Engineer: The target is an HNH endonuclease family protein from Corynebacterium.

Target sequence: MRVVPERVTVLGYDRARFGGWARVGACTAREAVLAEWFGDGAPAPECGGRGVIADPYTGDDLGPEGADVDHVYPLAAAWDFGAHAWDARRRREFANDVALNLVPVASAVNREKSDLTPAEWLPAPRGLRCGYSVRYLRVAVEWELPVSVADWEAMAEACGVRTRSG

Starting binder: MKTFKEQLIELLERIIEELEEKGIDSEELIEIVESIKEFYEKNEPTDDDYEYHKMILLQDPDVAEIIKELELQ

Co-folded model of the target and the binder:
């Protein structure tokens, strides 16, 4: 995982550069994420899922009807940090990373997070910050994307680690 | 039998010793490893804490090699 001094805006960002939801079997990637998180372990899940989970950003109860599917490492941030140089296929794969980069969250908190990175936004409950940071870093490592120094420091603090010497 | 937490603290102590013995114990690296050790001494770690600490330790190639060598013992 690489650490860079700062996020630098790269012109030309458009979410359409990352494509739309891809197919995952009979479901879209969005539907597959919902089925995974809201599934009860049944072997034949529907697209979308059912029930209630704890929202990973707020800790409040979340149902599938109230959920957005968020990119933990935001698309606009990825564009600025290097995805502008990827081909379209790689960008679409990133945007549809069901295993790591996609999580269900309440629509309100998703809008609050927007395209902000960890130095700018972390889950409000302190107990959720380290888990968020781990997932953010896993995405960065998987996709060979950097994080800024400020993001690195915010995530270290979220997990109780000192990063400044003397 | 030692607890998981106690085993982690011992591993971190051995990492510091190995870094010092090999002369690759930068002030910044030692501070990070000590910070993690202090965390485990003072707190009950969650799975997320463990995963984060593992990720940052393995990012340093010297620490990663030391961990690999210790696993072969």
């Amino acid at each position: 995982m690489r650490v860079v001094p700062e996020r630098v805006t790269v012109l030309g960002y458009d979410r359409a550069r990352f494509g739309g939801w891809a197919r995952v079997g009979a479901c879209t990637a969005r539907e597959a994420v919902l089925a995974e998180w809201f599934g009860d372990g049944a072997p034949a899940p529907e697209c979308g899922g059912r029930g209630v989970i704890a929202d990973p950003y707020t800790g409040d109860d979340l149902g599938p009807e109230g959920a957005d599917v968020d990119h933990v490492y935001p698309l606009a941030a990825a564009w600025d940090f290097g995805a502008h140089a990827w081909d379209a296929r790689r960008r679409r794969e990133f945007a549809n990373d069901v295993a790591l980069n996609l999580v269900p969250v309440a629509s309100a908190v998703n809008r609050e997070k927007s395209d902000l990175t960890p130095a700018e936004w972390l889950p409000a409950p302190r107990g959720l910050r380290c888990g968020y940071s781990v997932r953010y870093l896993r995405v960065a490592v998987e996709w060979e994307l950097p994080v800024s120094v400020a993001d690195w420091e915010a995530m270290a603090e979220a997990c109780g680690v000192r990063t400044r010497s003397g | 039998m030692k607890t998981f937490k106690e085993q982690l603290i011992e591993l971190l102590e051995r990492i510091i010793e190995e870094l010092e013995e090999k002369g690759i114990d930068s002030e910044e690296l030692i501070e990070i490893v000590e910070s993690i050790k202090e965390f485990y001494e003072k707190n009950e770690p969650t799975d997320d804490d463990y995963e984060y600490h593992k990720m940052i330790l393995l990012q340093d190639p010297d620490v990663a090699e030391i961990i690999k060598e210790l696993e072969l013992q």

Analyst: All structures and outcomes here are computed, and none has been checked by experiment.

Engineer: What does E28S do in the binder's second helix?

Analyst: It is predicted to be harmful. Glu28 has no stable contact with the target, yet with serine the binder cannot be placed with confidence. The contacts don't explain this, and the starting design remains the current lead.

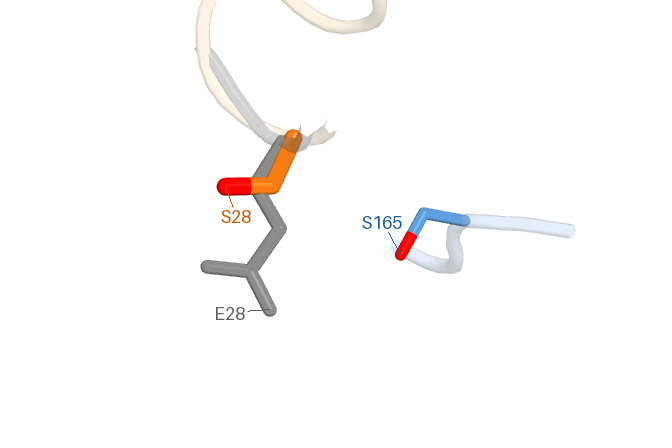
E28S overlaid on the earlier pose near target Ser165, with the old side chain gray, the new one orange and target residues blue. Only one of the repeated predictions is pictured each time, with dashes for its possible hydrogen bonds; the text follows the consensus of the predictions, so the two can differ.

Engineer: What about M55I, in the third helix?

Analyst: Computed binding goes up. Met55 rests against the target's Leu137 and Arg138, while isoleucine only grazes those two, Val134 and Val141. Binder His53 also loses a hydrogen bond to the backbone of target Cys159, so the contacts offer no clear reason for the gain. A stiffer hydrophobic side chain may suit this helical surface. This candidate becomes the current lead.

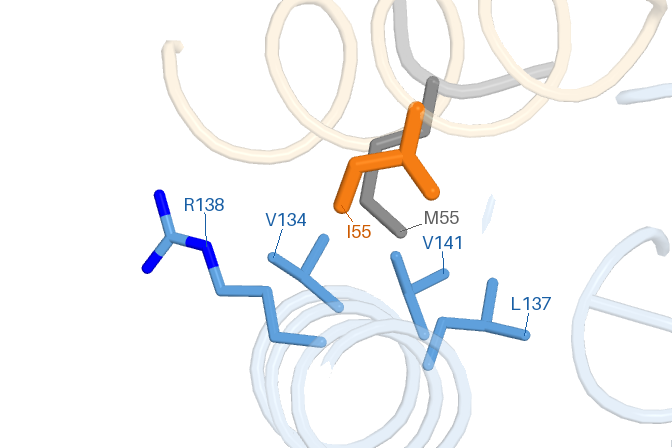
M55I with target Val134, Leu137, Arg138 and Val141.

Engineer: And E51Y, one helical turn earlier?

Analyst: The predicted effect is strongly negative. Glu51 lies against target Val134 and forms a salt bridge with target Arg138. Tyrosine leaves no reliable binding arrangement, perhaps because a broad, rigid ring fits poorly where a flexible chain sat. Glu51 stays.

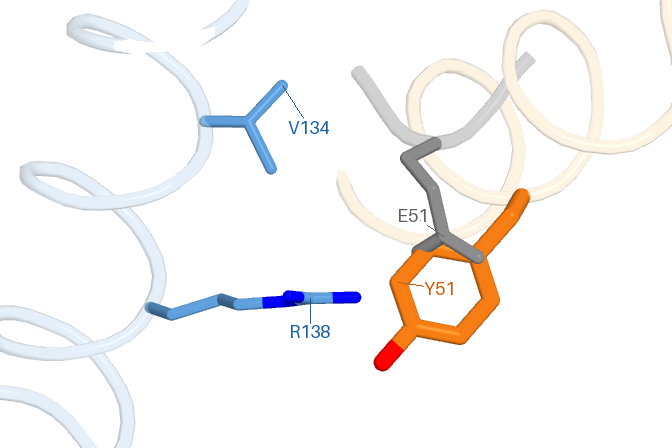
E51Y overlaid on the earlier pose, with target Val134 and Arg138.

Engineer: How does H53I fare on the same helix?

Analyst: It is computed to be highly unfavorable. In the current lead, His53 just brushes target Cys159 and Val161, and with isoleucine the binder's position becomes uncertain. Such light contacts explain little, though isoleucine cannot offer the side-chain hydrogen bonds that histidine can. The replacement is dropped.

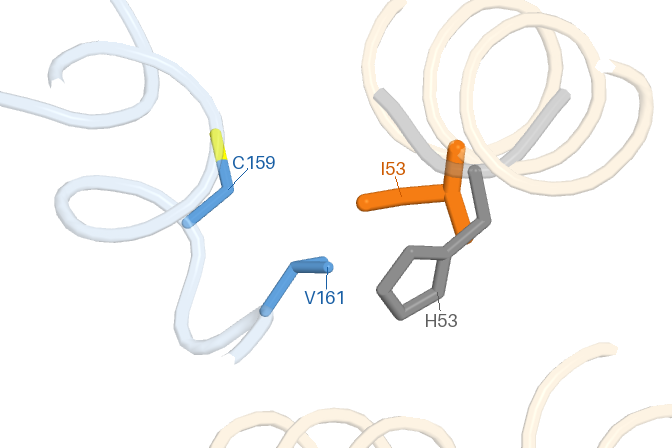
H53I with target Cys159 and Val161.

Engineer: What happens with S35D, in the second helix?

Analyst: Computed binding goes down. Ser35 nestles against target Arg162 and hydrogen-bonds to its backbone. Aspartate makes a salt bridge with that arginine instead. Binder His53 gains contact with target Val161, but binder Glu31 loses its own bridge to Arg162, and binder Gln59 loses packing against target Met1. The new charge pair seems only to displace an existing one, at the cost of a backbone bond. Ser35 is kept.

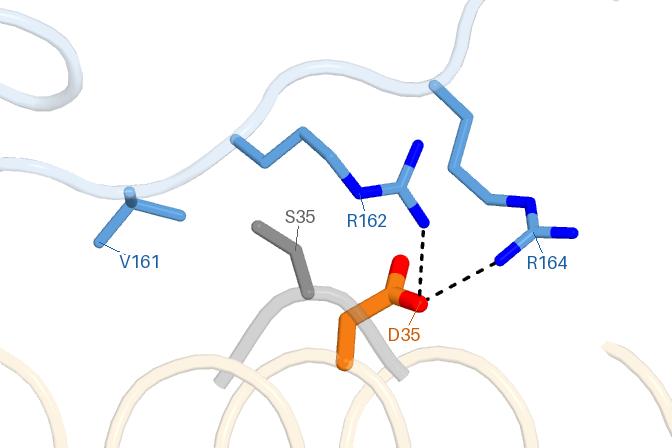
S35D with target Val161, Arg162 and Arg164.

Engineer: What comes of D49E, in the third helix?

Analyst: It is predicted to be very helpful. Asp49 hardly reaches target Cys130 and Cys159, whereas glutamate sits against both. Binder Tyr52 adds contacts with target Ser133 and Val134, and His53 recovers its hydrogen bond to the Cys159 backbone. The charge is unchanged, so the extra methylene probably supplies the reach that lets the helix settle. The current lead now carries M55I and D49E.

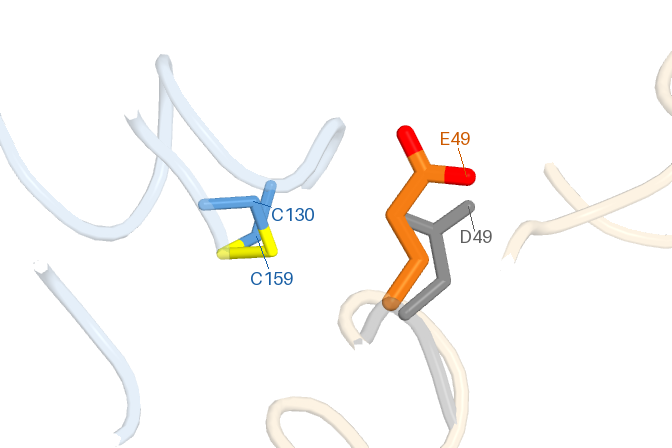
D49E with target Cys130 and Cys159.

Engineer: And Y52S, further along that helix?

Analyst: Computed binding falls sharply. Tyr52 lies among the target's Ser133, Val134, Leu137, Met155, Ala156, Cys159 and Val161, and hydrogen-bonds to the Ala156 backbone. Serine keeps only Cys159. Contacts shift elsewhere too, with binder Ile36 meeting target Val161 and Glu49 leaving Cys159. The likely cause is a largely hydrophobic pocket left empty, and the current lead stands.

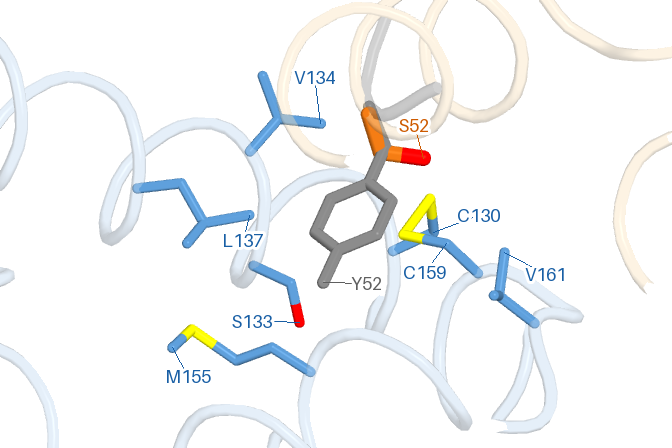
Y52S with target residues including Val134, Leu137, Met155, Cys159 and Val161.

Engineer: What does E51F give?

Analyst: A large negative effect is predicted. Glu51 now leans on both Val134 and Arg138 of the target and retains its salt bridge. With phenylalanine, no dependable placement emerges. That matches tyrosine and points to the ring, rather than the hydroxyl, as the trouble. It is not carried forward.

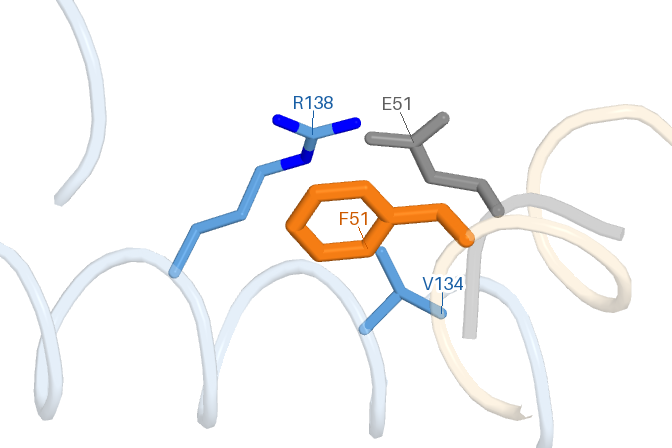
E51F with target Val134 and Arg138.

Engineer: How about Q59P, late in the third helix?

Analyst: This is predicted to be very harmful. Gln59 touches target Met1 and Val141 and hydrogen-bonds to the Met1 backbone, while proline merely skims Met1. Binder Glu31 picks up target Arg164, but Tyr52 loses Ser133 and Val134, and His53 loses its backbone bond. Proline has no amide hydrogen and may distort the helix, which would explain losses so far away. Gln59 stays.

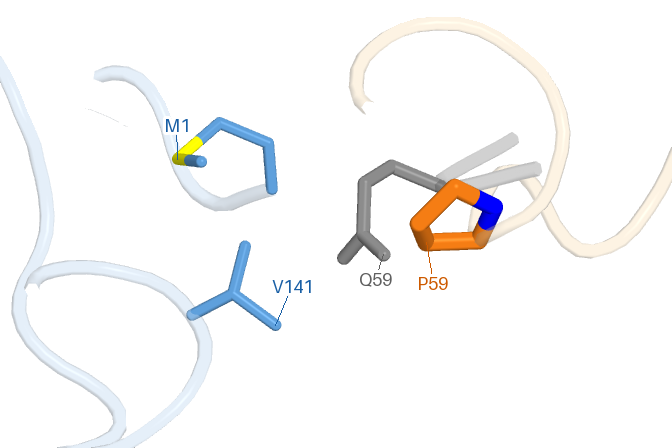
Q59P with target Met1 and Val141.

Engineer: What is the result of E51R?

Analyst: It is predicted to be harmless, with no real gain. Arginine keeps the contact with target Val134 but gives up both the packing and the salt bridge with target Arg138. The bridge therefore looks dispensable. Glutamate and arginine share a flexible, charged chain that the two aromatics lack, and that may be what matters. The current lead is unchanged.

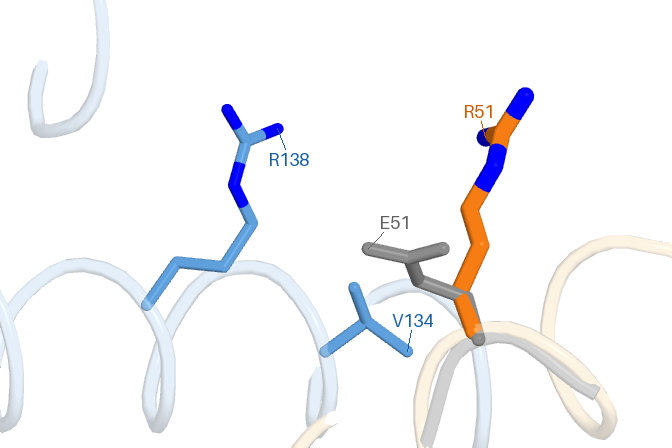
E51R with target Val134 and Arg138.

Engineer: And Q59Y?

Analyst: Computed binding holds about level. Like glutamine, tyrosine contacts target Met1 and Val141, and the hydrogen bond to the Met1 backbone persists. This position appears to accept a ring, provided the helix and those contacts survive. The current lead keeps glutamine.

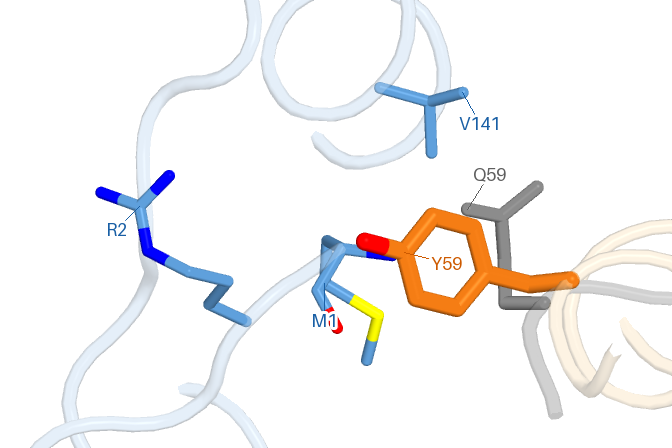
Q59Y with target Met1, Arg2 and Val141.

Engineer: What does D48L do, early in the third helix?

Analyst: The predicted effect is heavily negative. Asp48 sits against target Cys130 and Gly131, and the leucine candidate has no trustworthy docked arrangement. A short, polar side chain may suit this close approach better than a bulkier, greasy one. Aspartate also tends to stabilize the start of a helix. Asp48 is retained.

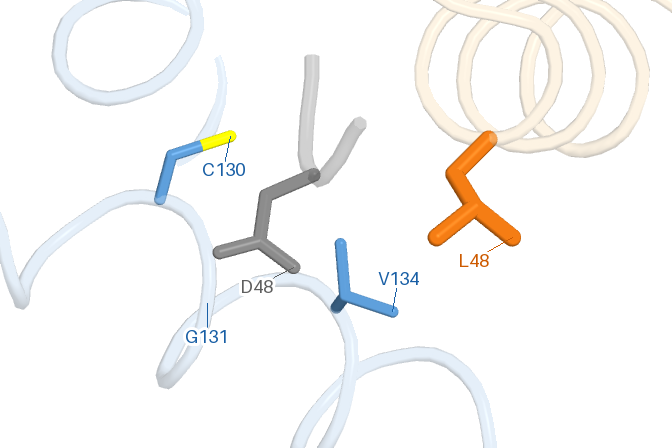
D48L overlaid on the earlier pose, with target Cys130, Gly131 and Val134.

Engineer: Where does Y52F come out?

Analyst: It is computed to be favorable. Removing the hydroxyl costs the hydrogen bond to the backbone of target Ala156, but phenylalanine keeps all of tyrosine's packing partners and adds target Trp152. Taken with the serine result, this suggests that the pocket rewards the ring itself and prefers it without a polar tip. Y52F joins M55I and D49E in the current lead.

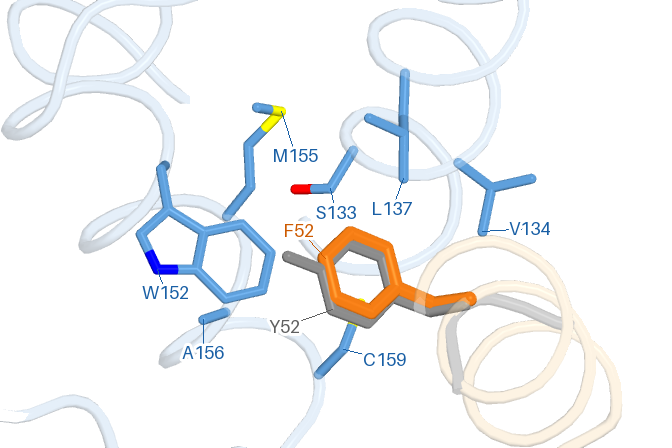
Y52F with target residues including Leu137, Trp152, Met155, Ala156 and Cys159.

Engineer: What about E20K, in the first helix?

Analyst: The predicted effect is neutral. Neither Glu20 nor the lysine makes lasting contact with the target, which is probably why reversing the charge matters so little. The replacement is not adopted.

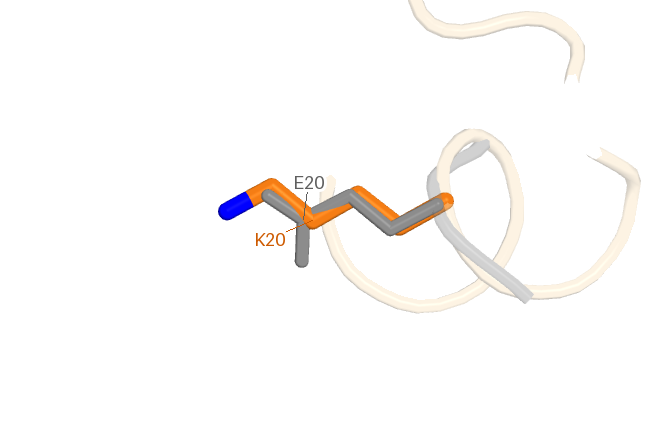
E20K, with no target residue near enough to be drawn.

Engineer: How does E31D do, in the second helix?

Analyst: Computed binding barely moves. In the current lead, Glu31 is only in glancing contact with target Arg162 and Arg164, while aspartate forms a salt bridge with Arg164. A charge pair on this loop may gain little over contact with water. Glu31 stays.

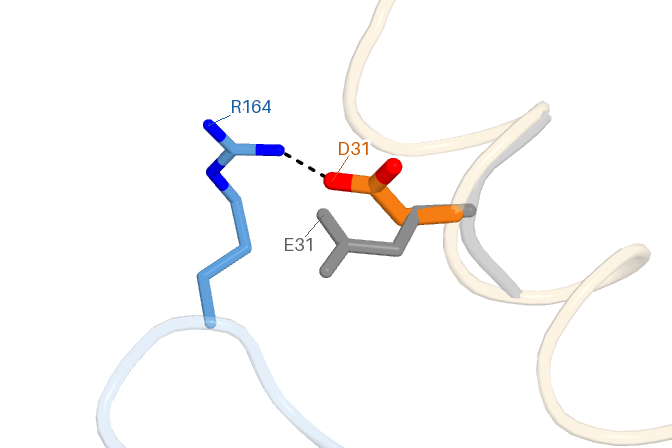
E31D with target Arg164.

Engineer: And I56M, in the third helix?

Analyst: It is computed to be unfavorable. Both side chains meet target Trp152 and Val161, so the differences lie with the neighbors. Binder Ile36 gains Val161, but Phe52 loses Trp152 and Val161, and Ile55 loses target Arg138. The longer methionine may crowd the ring out of its best position. Ile56 is kept.

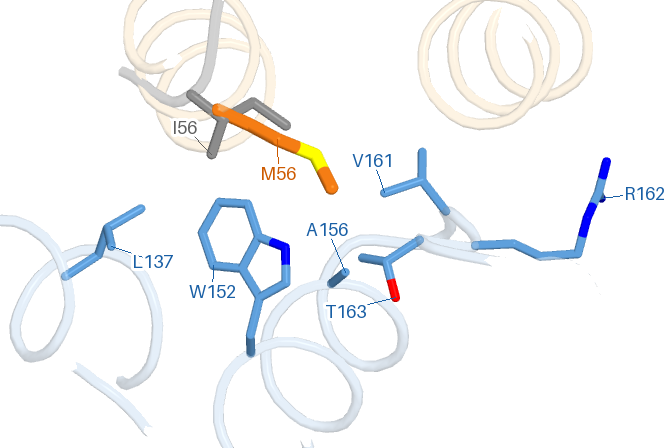
I56M with target residues including Leu137, Trp152, Ala156 and Val161.

Engineer: Which design is best overall?

Analyst: The one combining D49E, Y52F and M55I. Its predicted binding is far better than that of the starting design, and its interface is modelled with confidence.

Final binder: MKTFKEQLIELLERIIEELEEKGIDSEELIEIVESIKEFYEKNEPTDDEYEFHKIILLQDPDVAEIIKELELQ

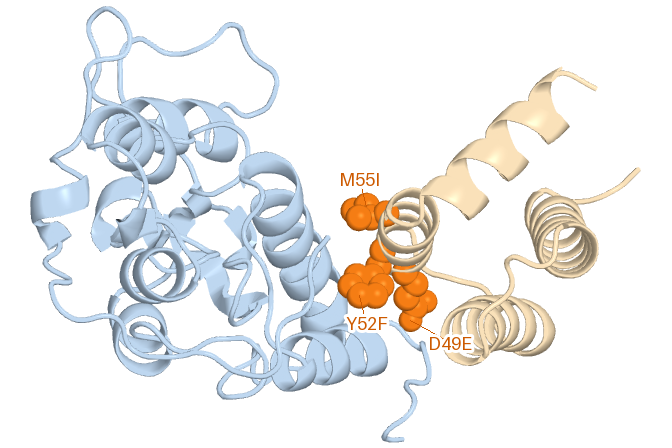
The whole final complex, with the target pale blue, the binder pale orange and the side chains that differ from the start as orange spheres.

Engineer: What does this target want from a binder?

Analyst: The predictions favor an intact third helix with a hydrophobic center. Phe52 fills the pocket around target Leu137, Trp152, Met155 and Val161, flanked by compact isoleucines at 55 and 56. Around that center they favor a short, polar Asp48, a Glu49 long enough to reach target Cys130 and Cys159, and His53 bonding to the Cys159 backbone. Position 51 takes a flexible chain of either charge, and position 59 takes glutamine or tyrosine against target Met1 and Val141.

On the second helix, the modelled interface has Ser35 and Glu38 holding target Arg162, Glu27 pairing with Arg164, and Phe39 against Gly160. New salt bridges from 31 or 35 bring no predicted gain.

The predictions argue against aromatics at 51, a tiny side chain at 52, leucine at 48, isoleucine at 53, methionine at 56, proline at 59 and aspartate at 35. They also disfavor serine at 28, even though the glutamate there has no steady hold on the target.